Engineer: The target is a PepSY domain-containing protein from Rhodospirillales: MRHLSSLALGLATLLAAGSAFASDDLCTGTGPTKTEAEVRALYEGQGYKIRKFETDDGCYEIKGTDAAGKKVEVYINPWTGEAVKTKTYN

The starting binder is a nanobody: EVQLVESGGGLVQAGGSLRLFCAASGFTVSNYVMAWLRQAPGKRREWVALIIQNGKTYYADSVKDRFTISRDNAKNTVSLQMNSLKPEDTAIYFCARLVNVTYDLWGQGTQVTVSS

Predicted starting complex, target first:
């Protein structure tokens, strides 16, 4: 399928995957992403309460409270489910 | 020494029910997030259900209201009750332990085949 060849060319730019490539996205990755439902389960499984779920800068973003009840915004890599940035509010 | 062993798979007719069991050794299931995943022929492994430490459960949309994950802390097991089975549910079902956001321990899998 020629689609894989075009995507492979885009993936070939992963050699510049030191994130210096033209993309300013905070989150990058390859292959299928986790769905919103699975990510909600992963974070609620860690004690988060999610009020809002968004996509921004290539990341998932959750807004809510962490396990300690602190108000947070968490940027999550959609490919790994890992938090890459967390803003905490009082 | 940590291990997960699935059982209870088999052949069942569409509309039927089946219960899978996952026995854990070397760790306590209630201290971890535990999950069931499945892999159908020719498809990627997908998450099915998850139970967290306080007992709250989560389901993929495709199985919601038909499947129930549960935990028996006395027996150190996790179960998956599967009702209203469809041919699309045919897959190898895996029990897994989640640490952070990584499935770090897997069972060998148990085959579920749903005939029409």
């Amino acid at each position: 399928m020629r689609h894989l060849s075009s995507l492979a060319l885009g993936l070939a730019t992963l050699l510049a995957a030191g994130s210096a490539f033209a993309s300013d996205d905070l989150c990058t990755g390859t292959g299928p992403t986790k769905t919103e439902a699975e990510v909600r389960a992963l974070y609620e499984g860690q004690g988060y309460k999610i009020r809002k779920f968004e996509t921004d800068d290539g990341c998932y973003e959750i807004k809510g409270t962490d396990a300690a009840g602190k108000k947070v915004e968490v940027y999550i890599n959609p490919w790994t489910g890992e938090a890459v940035k967390t803003k905490t509010y009082n | 020494e940590v291990q997960l062993v699935e059982s209870g798979g088999g052949l069942v007719q569409a509309g039927g029910s089946l219960r899978l069991f996952c026995a854990a050794s070397g760790f306590t299931v209630s201290n971890y997030v535990m999950a069931w995943l499945r892999q159908a022929p020719g498809k990627r492994r997908e998450w099915v259900a998850l139970i967290i430490q306080n007992g709250k459960t989560y389901y993929a949309d495709s199985v919601k209201d038909r499947f129930t994950i549960s935990r028996d802390n006395a027996k150190n097991t996790v179960s998956l009750q599967m009702n209203s089975l469809k041919p699309e549910d045919t897959a190898i079902y895996f029990c897994a332990r989640l640490v952070n956001v990584t499935y770090d321990l897997w069972g060998q899998g148990t085959q579920v085949t749903v005939s029409s």

How does it sit?

Analyst: All structures and outcomes here are computed, not measured. Numbering runs sequentially along each chain, without an antibody scheme.

The nanobody lies against a helical stretch of the target. From CDR2, Leu50 rests on target Ala41 and Ile52 on Gly45. Binder Tyr58 covers target Ala41 and Glu44 and hydrogen-bonds to that glutamate, which also forms a salt bridge with binder Lys56. From CDR3, Leu98 meets target Leu42, Val101 meets target Leu42, Gly81 and Glu82, and Tyr103 hydrogen-bonds to target Glu38. CDR1's Val33 touches target Gly45. In the framework, Trp47 lies on target Ala37 and Glu38, and Arg44 on target Pro32.

Engineer: What does the binder mutation Ile52→Leu do to binding strength?

Analyst: Predicted strength is essentially unaffected. Leucine keeps the contact with target Gly45 and also reaches Glu44, to no evident benefit. The starting design remains the baseline, which only an improvement replaces.

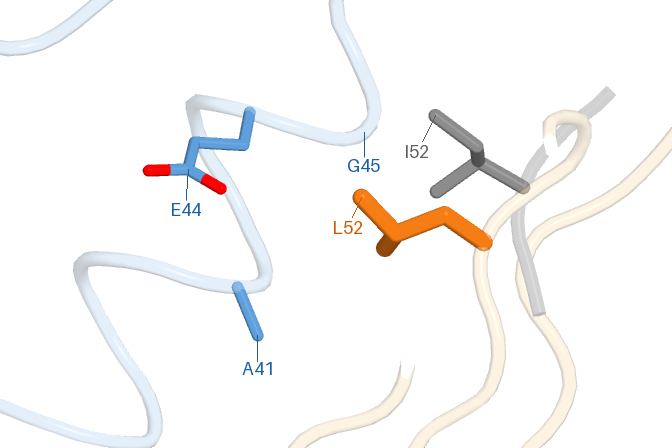
Ile52→Leu near target Ala41, Glu44 and Gly45, with the old side chain gray, the new one orange and target residues blue. Dashes in these pictures mark polar contacts in a single prediction; the text follows the consensus of the predictions, so the two can differ.

Engineer: I'm considering ordering Tyr103→Ser. Does it bind better or worse than the baseline?

Analyst: Far worse; predicted binding drops sharply. Serine is probably too short to replace tyrosine's hydrogen bond to target Glu38, though the variant has no reliable placement to confirm that.

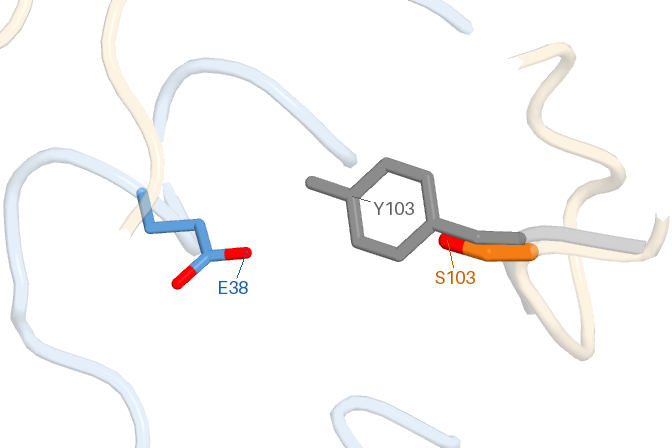
Tyr103→Ser laid onto the baseline pose, beside target Glu38.

Engineer: Is Tyr58→Arg favorable?

Analyst: No, it is predicted to be unfavorable, and its docking is uncertain. Arginine could in principle pair with target Glu44, but apparently cannot substitute for a ring lying across Ala41 and Glu44.

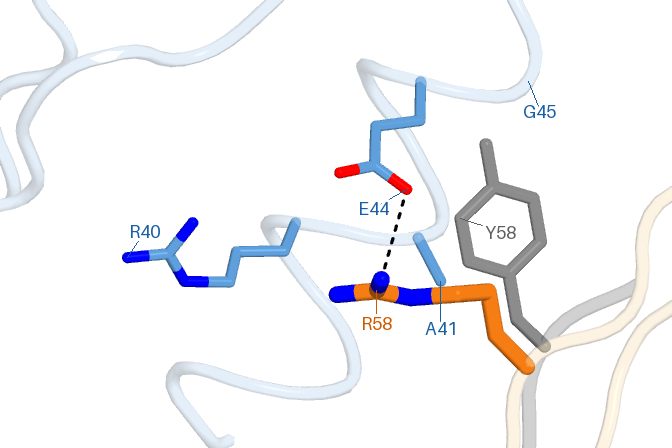
Tyr58→Arg with target Arg40, Ala41, Glu44 and Gly45.

Engineer: What is the impact of Tyr58→Trp?

Analyst: Computed binding is about the same. Tryptophan still covers target Ala41 and Glu44, although the hydrogen bond goes, as does binder Val33's contact with target Gly45. The broader ring may offset those losses. Tyrosine stays in the baseline.

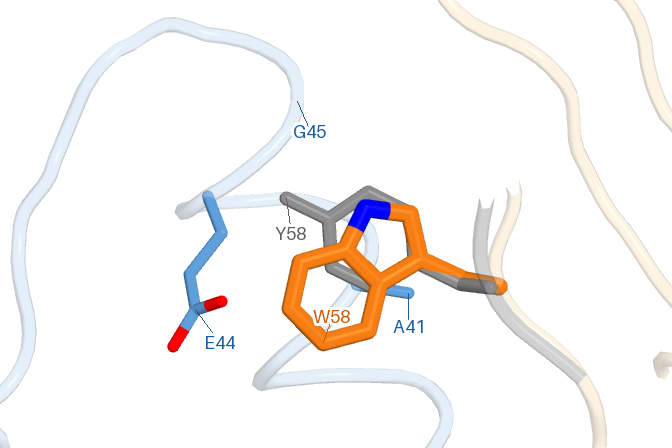
Tyr58→Trp with target Ala41, Glu44 and Gly45.

Engineer: Would Tyr58→Lys bind better or worse?

Analyst: Much worse in the prediction, with no dependable binding arrangement. As with arginine, a flexible positive chain seems a poor exchange for aromatic packing, even beside the target's acidic Glu44.

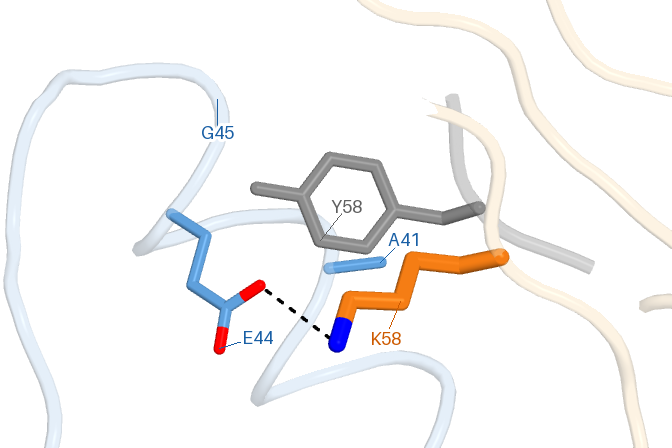
Tyr58→Lys with target Ala41, Glu44 and Gly45.

Engineer: Is Gln53→Tyr, in CDR2, a favorable change?

Analyst: It is predicted to be neutral. Both side chains only graze target Gly45, so the ring seems to find little to engage.

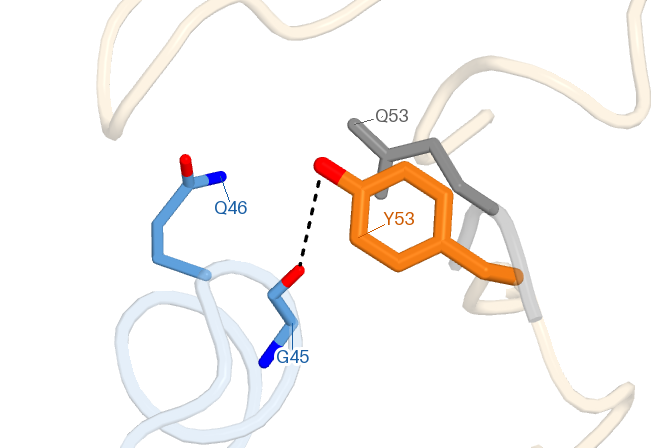
Gln53→Tyr near target Gly45 and Gln46.

Engineer: How does Lys56→Met affect binding?

Analyst: Modelled strength hardly moves. The salt bridge to target Glu44 gives way to a glancing contact, and binder Val33 comes off target Gly45. That suggests the charge pair is dispensable, as salt bridges exposed to water often are.

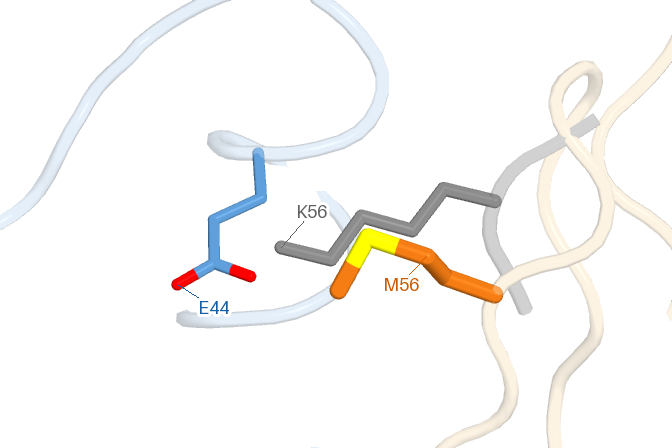
Lys56→Met beside target Glu44.

Engineer: Is Tyr103→Phe better or worse than the baseline?

Analyst: Far worse, by prediction, and the variant cannot be placed with confidence. Phenylalanine keeps the ring and lacks only the hydroxyl, which points to the hydrogen bond with target Glu38 as the important feature.

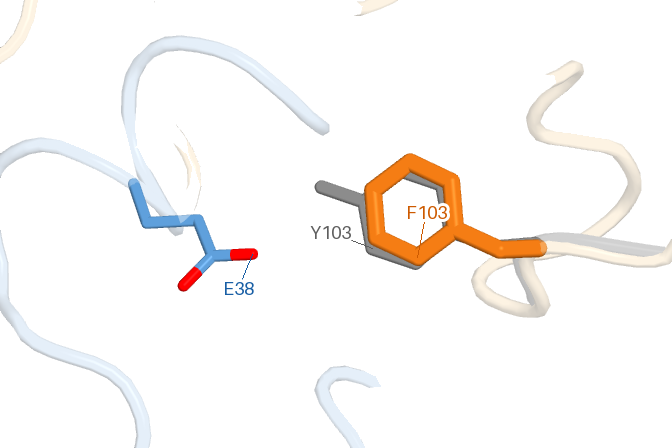
Tyr103→Phe laid onto the baseline pose, beside target Glu38.

Engineer: Does Leu50→Phe favor binding?

Analyst: It is expected neither to help nor to harm. Phenylalanine keeps the contact with target Ala41 and extends to Glu38. There appears to be room for a larger hydrophobic group, but no reward, so leucine stays.

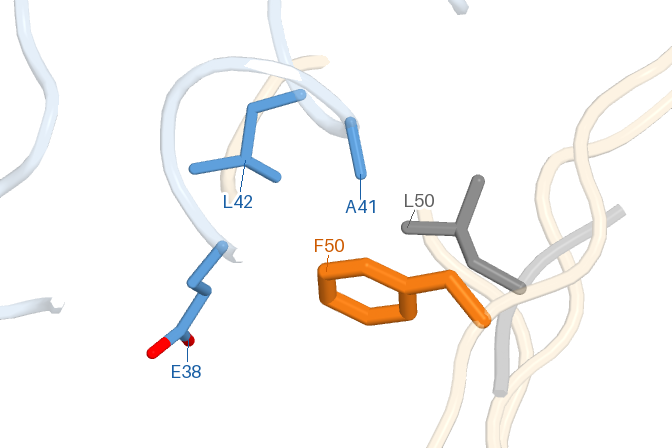
Leu50→Phe with target Glu38, Ala41 and Leu42.

Engineer: And the effect of Leu50→Arg?

Analyst: Predicted strength decreases greatly, and no clear docking emerges. Leucine and phenylalanine both give target Ala41 a nonpolar partner, whereas arginine would probably bury a charge against its methyl group.

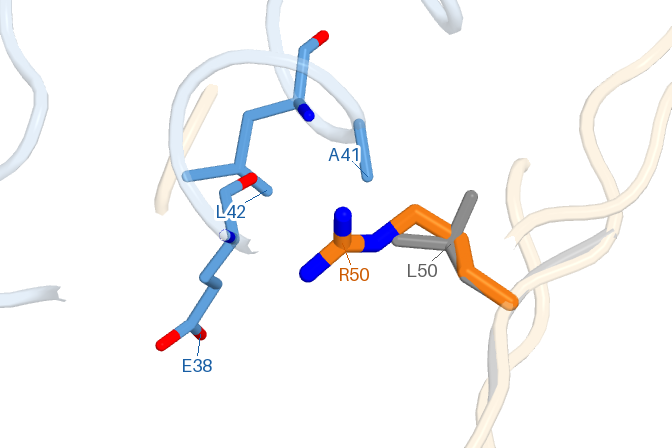
Leu50→Arg laid onto the baseline pose, with target Glu38, Ala41 and Leu42.

Engineer: If I order Leu98→Arg, should I expect better or worse binding?

Analyst: Expect much worse. Leucine makes a hydrophobic contact with target Leu42, which a charged group would likely disrupt. The variant's own contacts are too uncertain to describe.

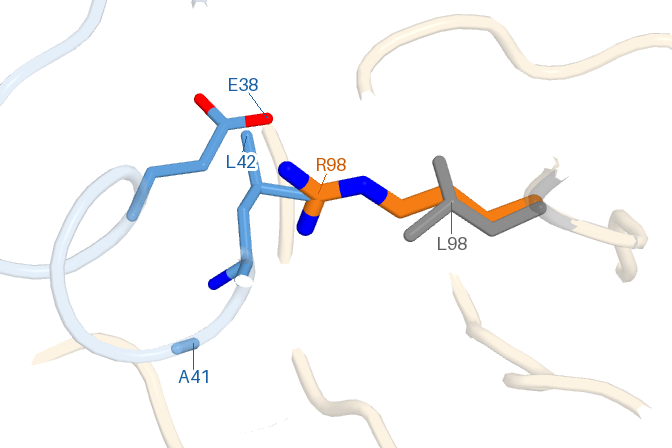
Leu98→Arg laid onto the baseline pose, with target Glu38, Ala41 and Leu42.

Engineer: Is Tyr58→Gly favorable?

Analyst: No, the prediction is unfavorable, with the placement unresolved. Glycine leaves no side chain to cover target Ala41 and Glu44. This suggests that losing the ring is costly even when no charge is introduced.

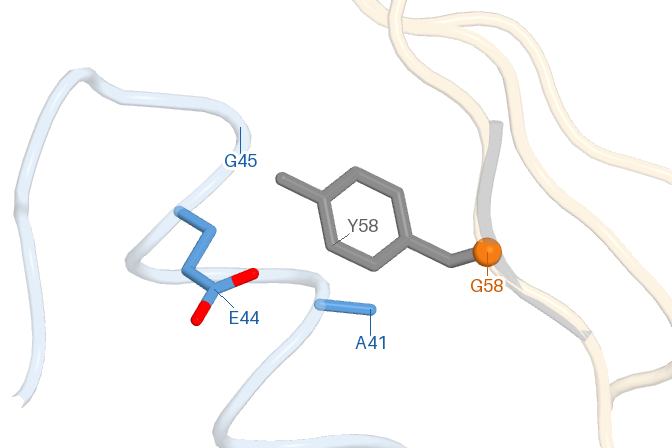
Tyr58→Gly laid onto the baseline pose, with target Ala41, Glu44 and Gly45.

Engineer: What does Asn100→Gly, in CDR3, do?

Analyst: Predicted binding strength increases. Asparagine only brushes target Gln46, and glycine brushes Gln46 and Leu42, so the contacts do not explain the gain. This variant becomes the baseline.

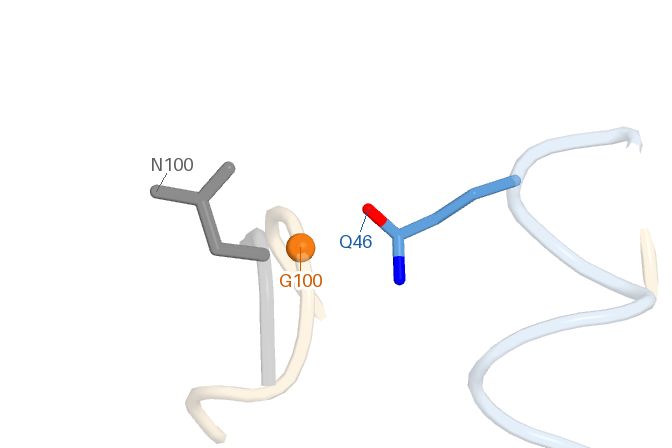
Asn100→Gly beside target Gln46.

Engineer: Against that baseline, is Tyr103→Leu better or worse?

Analyst: Far worse; computed binding falls steeply, leaving no trustworthy pose. Like phenylalanine, leucine offers hydrophobic bulk but no side-chain hydrogen bond for target Glu38, which is the likely problem.

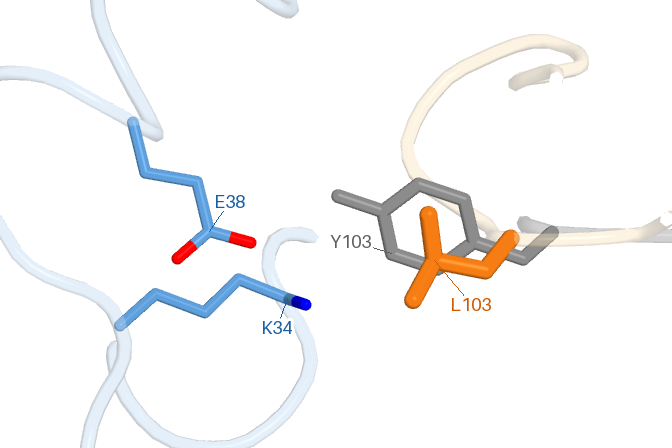
Tyr103→Leu with target Lys34 and Glu38.

Engineer: Would Gly100→Tyr be favorable?

Analyst: It is neutral in the prediction. Where glycine makes only light contact, tyrosine lies against target Gln46 and Glu82 and hydrogen-bonds to the backbone of Ala83. However, binder Val101 loses a contact it has with target Tyr43 in this baseline. The gains and the loss may cancel, and glycine stays.

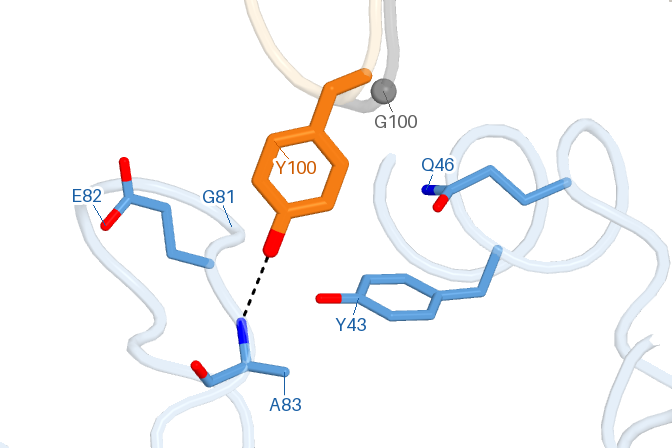
Gly100→Tyr with target Tyr43, Gln46, Gly81, Glu82 and Ala83.

Engineer: What is the impact of Val33→Gly?

Analyst: Modelled binding strengthens. Valine's contact with target Gly45 disappears, and glycine makes no lasting replacement. Binder Lys56 and Tyr58 also lose their salt bridge and hydrogen bond to target Glu44, and binder Val101 leaves target Gly81. These losses do not account for the improvement. The baseline now carries both glycines.

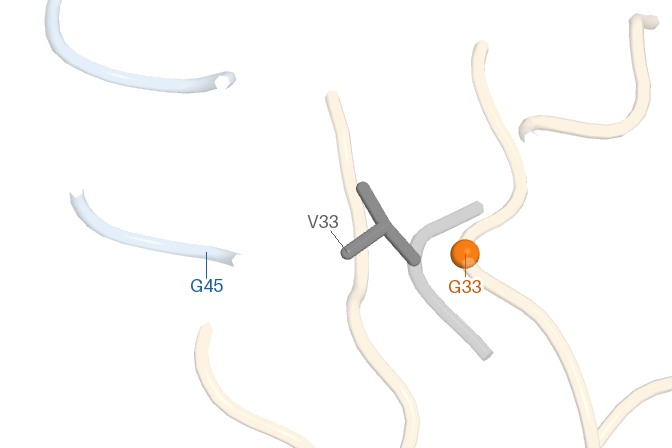
Val33→Gly beside target Gly45.

Engineer: On this background, does Tyr58→Trp bind better or worse?

Analyst: Better; predicted binding improves, and the mutation joins the baseline. Both rings cover target Ala41, Glu44 and Gly45, but tryptophan supplies the hydrogen bond to Glu44 that tyrosine no longer makes. Binder Tyr103 also gains packing against target Glu38. The same mutation costs a hydrogen bond in the starting design and restores one here, which may explain the different outcomes.

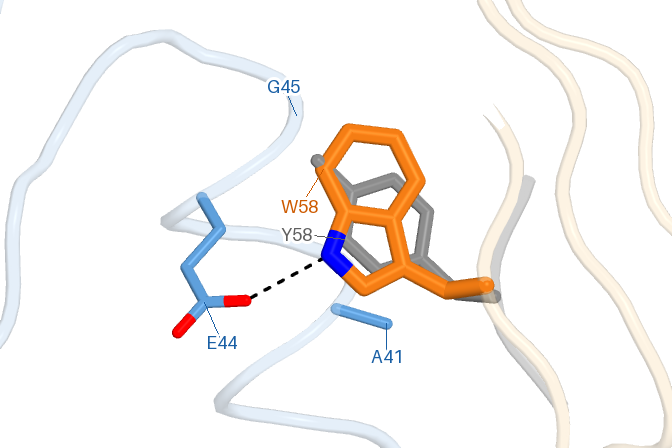
Tyr58→Trp alongside target Ala41, Glu44 and Gly45.

Engineer: Is Ile52→Lys a favorable change?

Analyst: No, it is predicted to be strongly unfavorable, so isoleucine stays. Lysine still lies against target Gly45 and even adds a hydrogen bond to its backbone. Since leucine is tolerated here, the cost may come from drawing a charged group out of water, which that bond cannot repay.

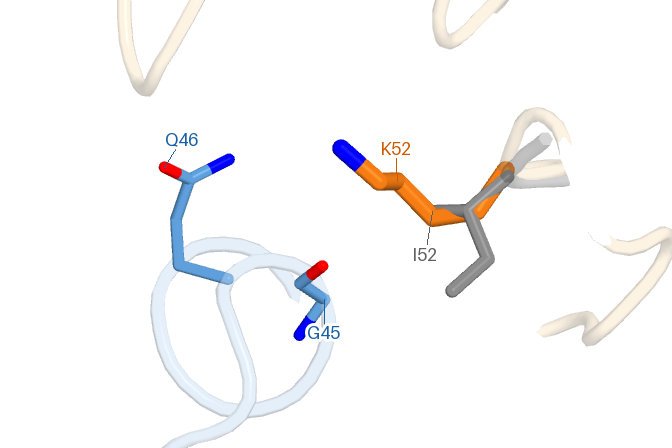
Ile52→Lys near target Gly45 and Gln46.

Engineer: Which design is best overall?

Analyst: Val33→Gly/Tyr58→Trp/Asn100→Gly, which has a confidently modelled interface and is predicted to bind far better than the start: EVQLVESGGGLVQAGGSLRLFCAASGFTVSNYGMAWLRQAPGKRREWVALIIQNGKTWYADSVKDRFTISRDNAKNTVSLQMNSLKPEDTAIYFCARLVGVTYDLWGQGTQVTVSS

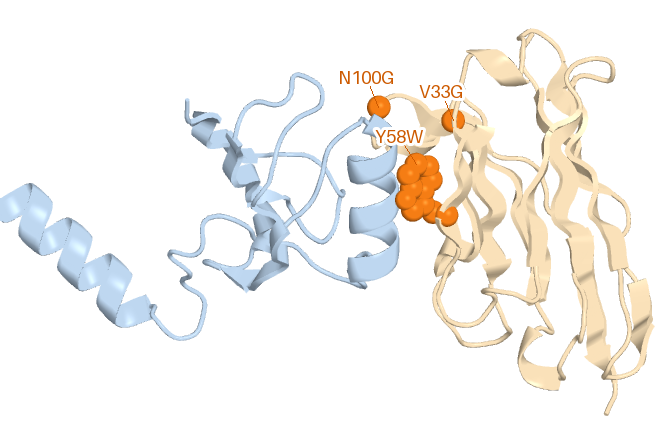
The final complex, with the target pale blue, the binder pale orange and Val33→Gly/Tyr58→Trp/Asn100→Gly as orange spheres.

Engineer: What does this target want from a binder?

Analyst: The predictions favor nonpolar cover for the helical face formed by target Ala41, Leu42 and Gly45. On the binder, that means leucine or phenylalanine at 50, isoleucine or leucine at 52, and leucine at 98. Binder Trp47 and Val101 extend the packing, though no variant tests them.

They also favor aromatic hydrogen-bond donors at the flanking glutamates: tyrosine at binder position 103 for target Glu38, and tyrosine or tryptophan at 58 for target Glu44, with tryptophan ahead once both glycines are present. Glycine suits binder positions 33 and 100. In the final design Gly100 hydrogen-bonds through its backbone to target Gln46, although tyrosine at 100 does about as well where it is tried.

They disfavor replacing binder Tyr103, removing the ring at 58, or putting a positive charge at 50, 52, 58 or 98, despite the nearby acidic residues. Extra contacts alone are a poor guide to predicted binding, and a neutral mutation can be worth revisiting after the design changes elsewhere.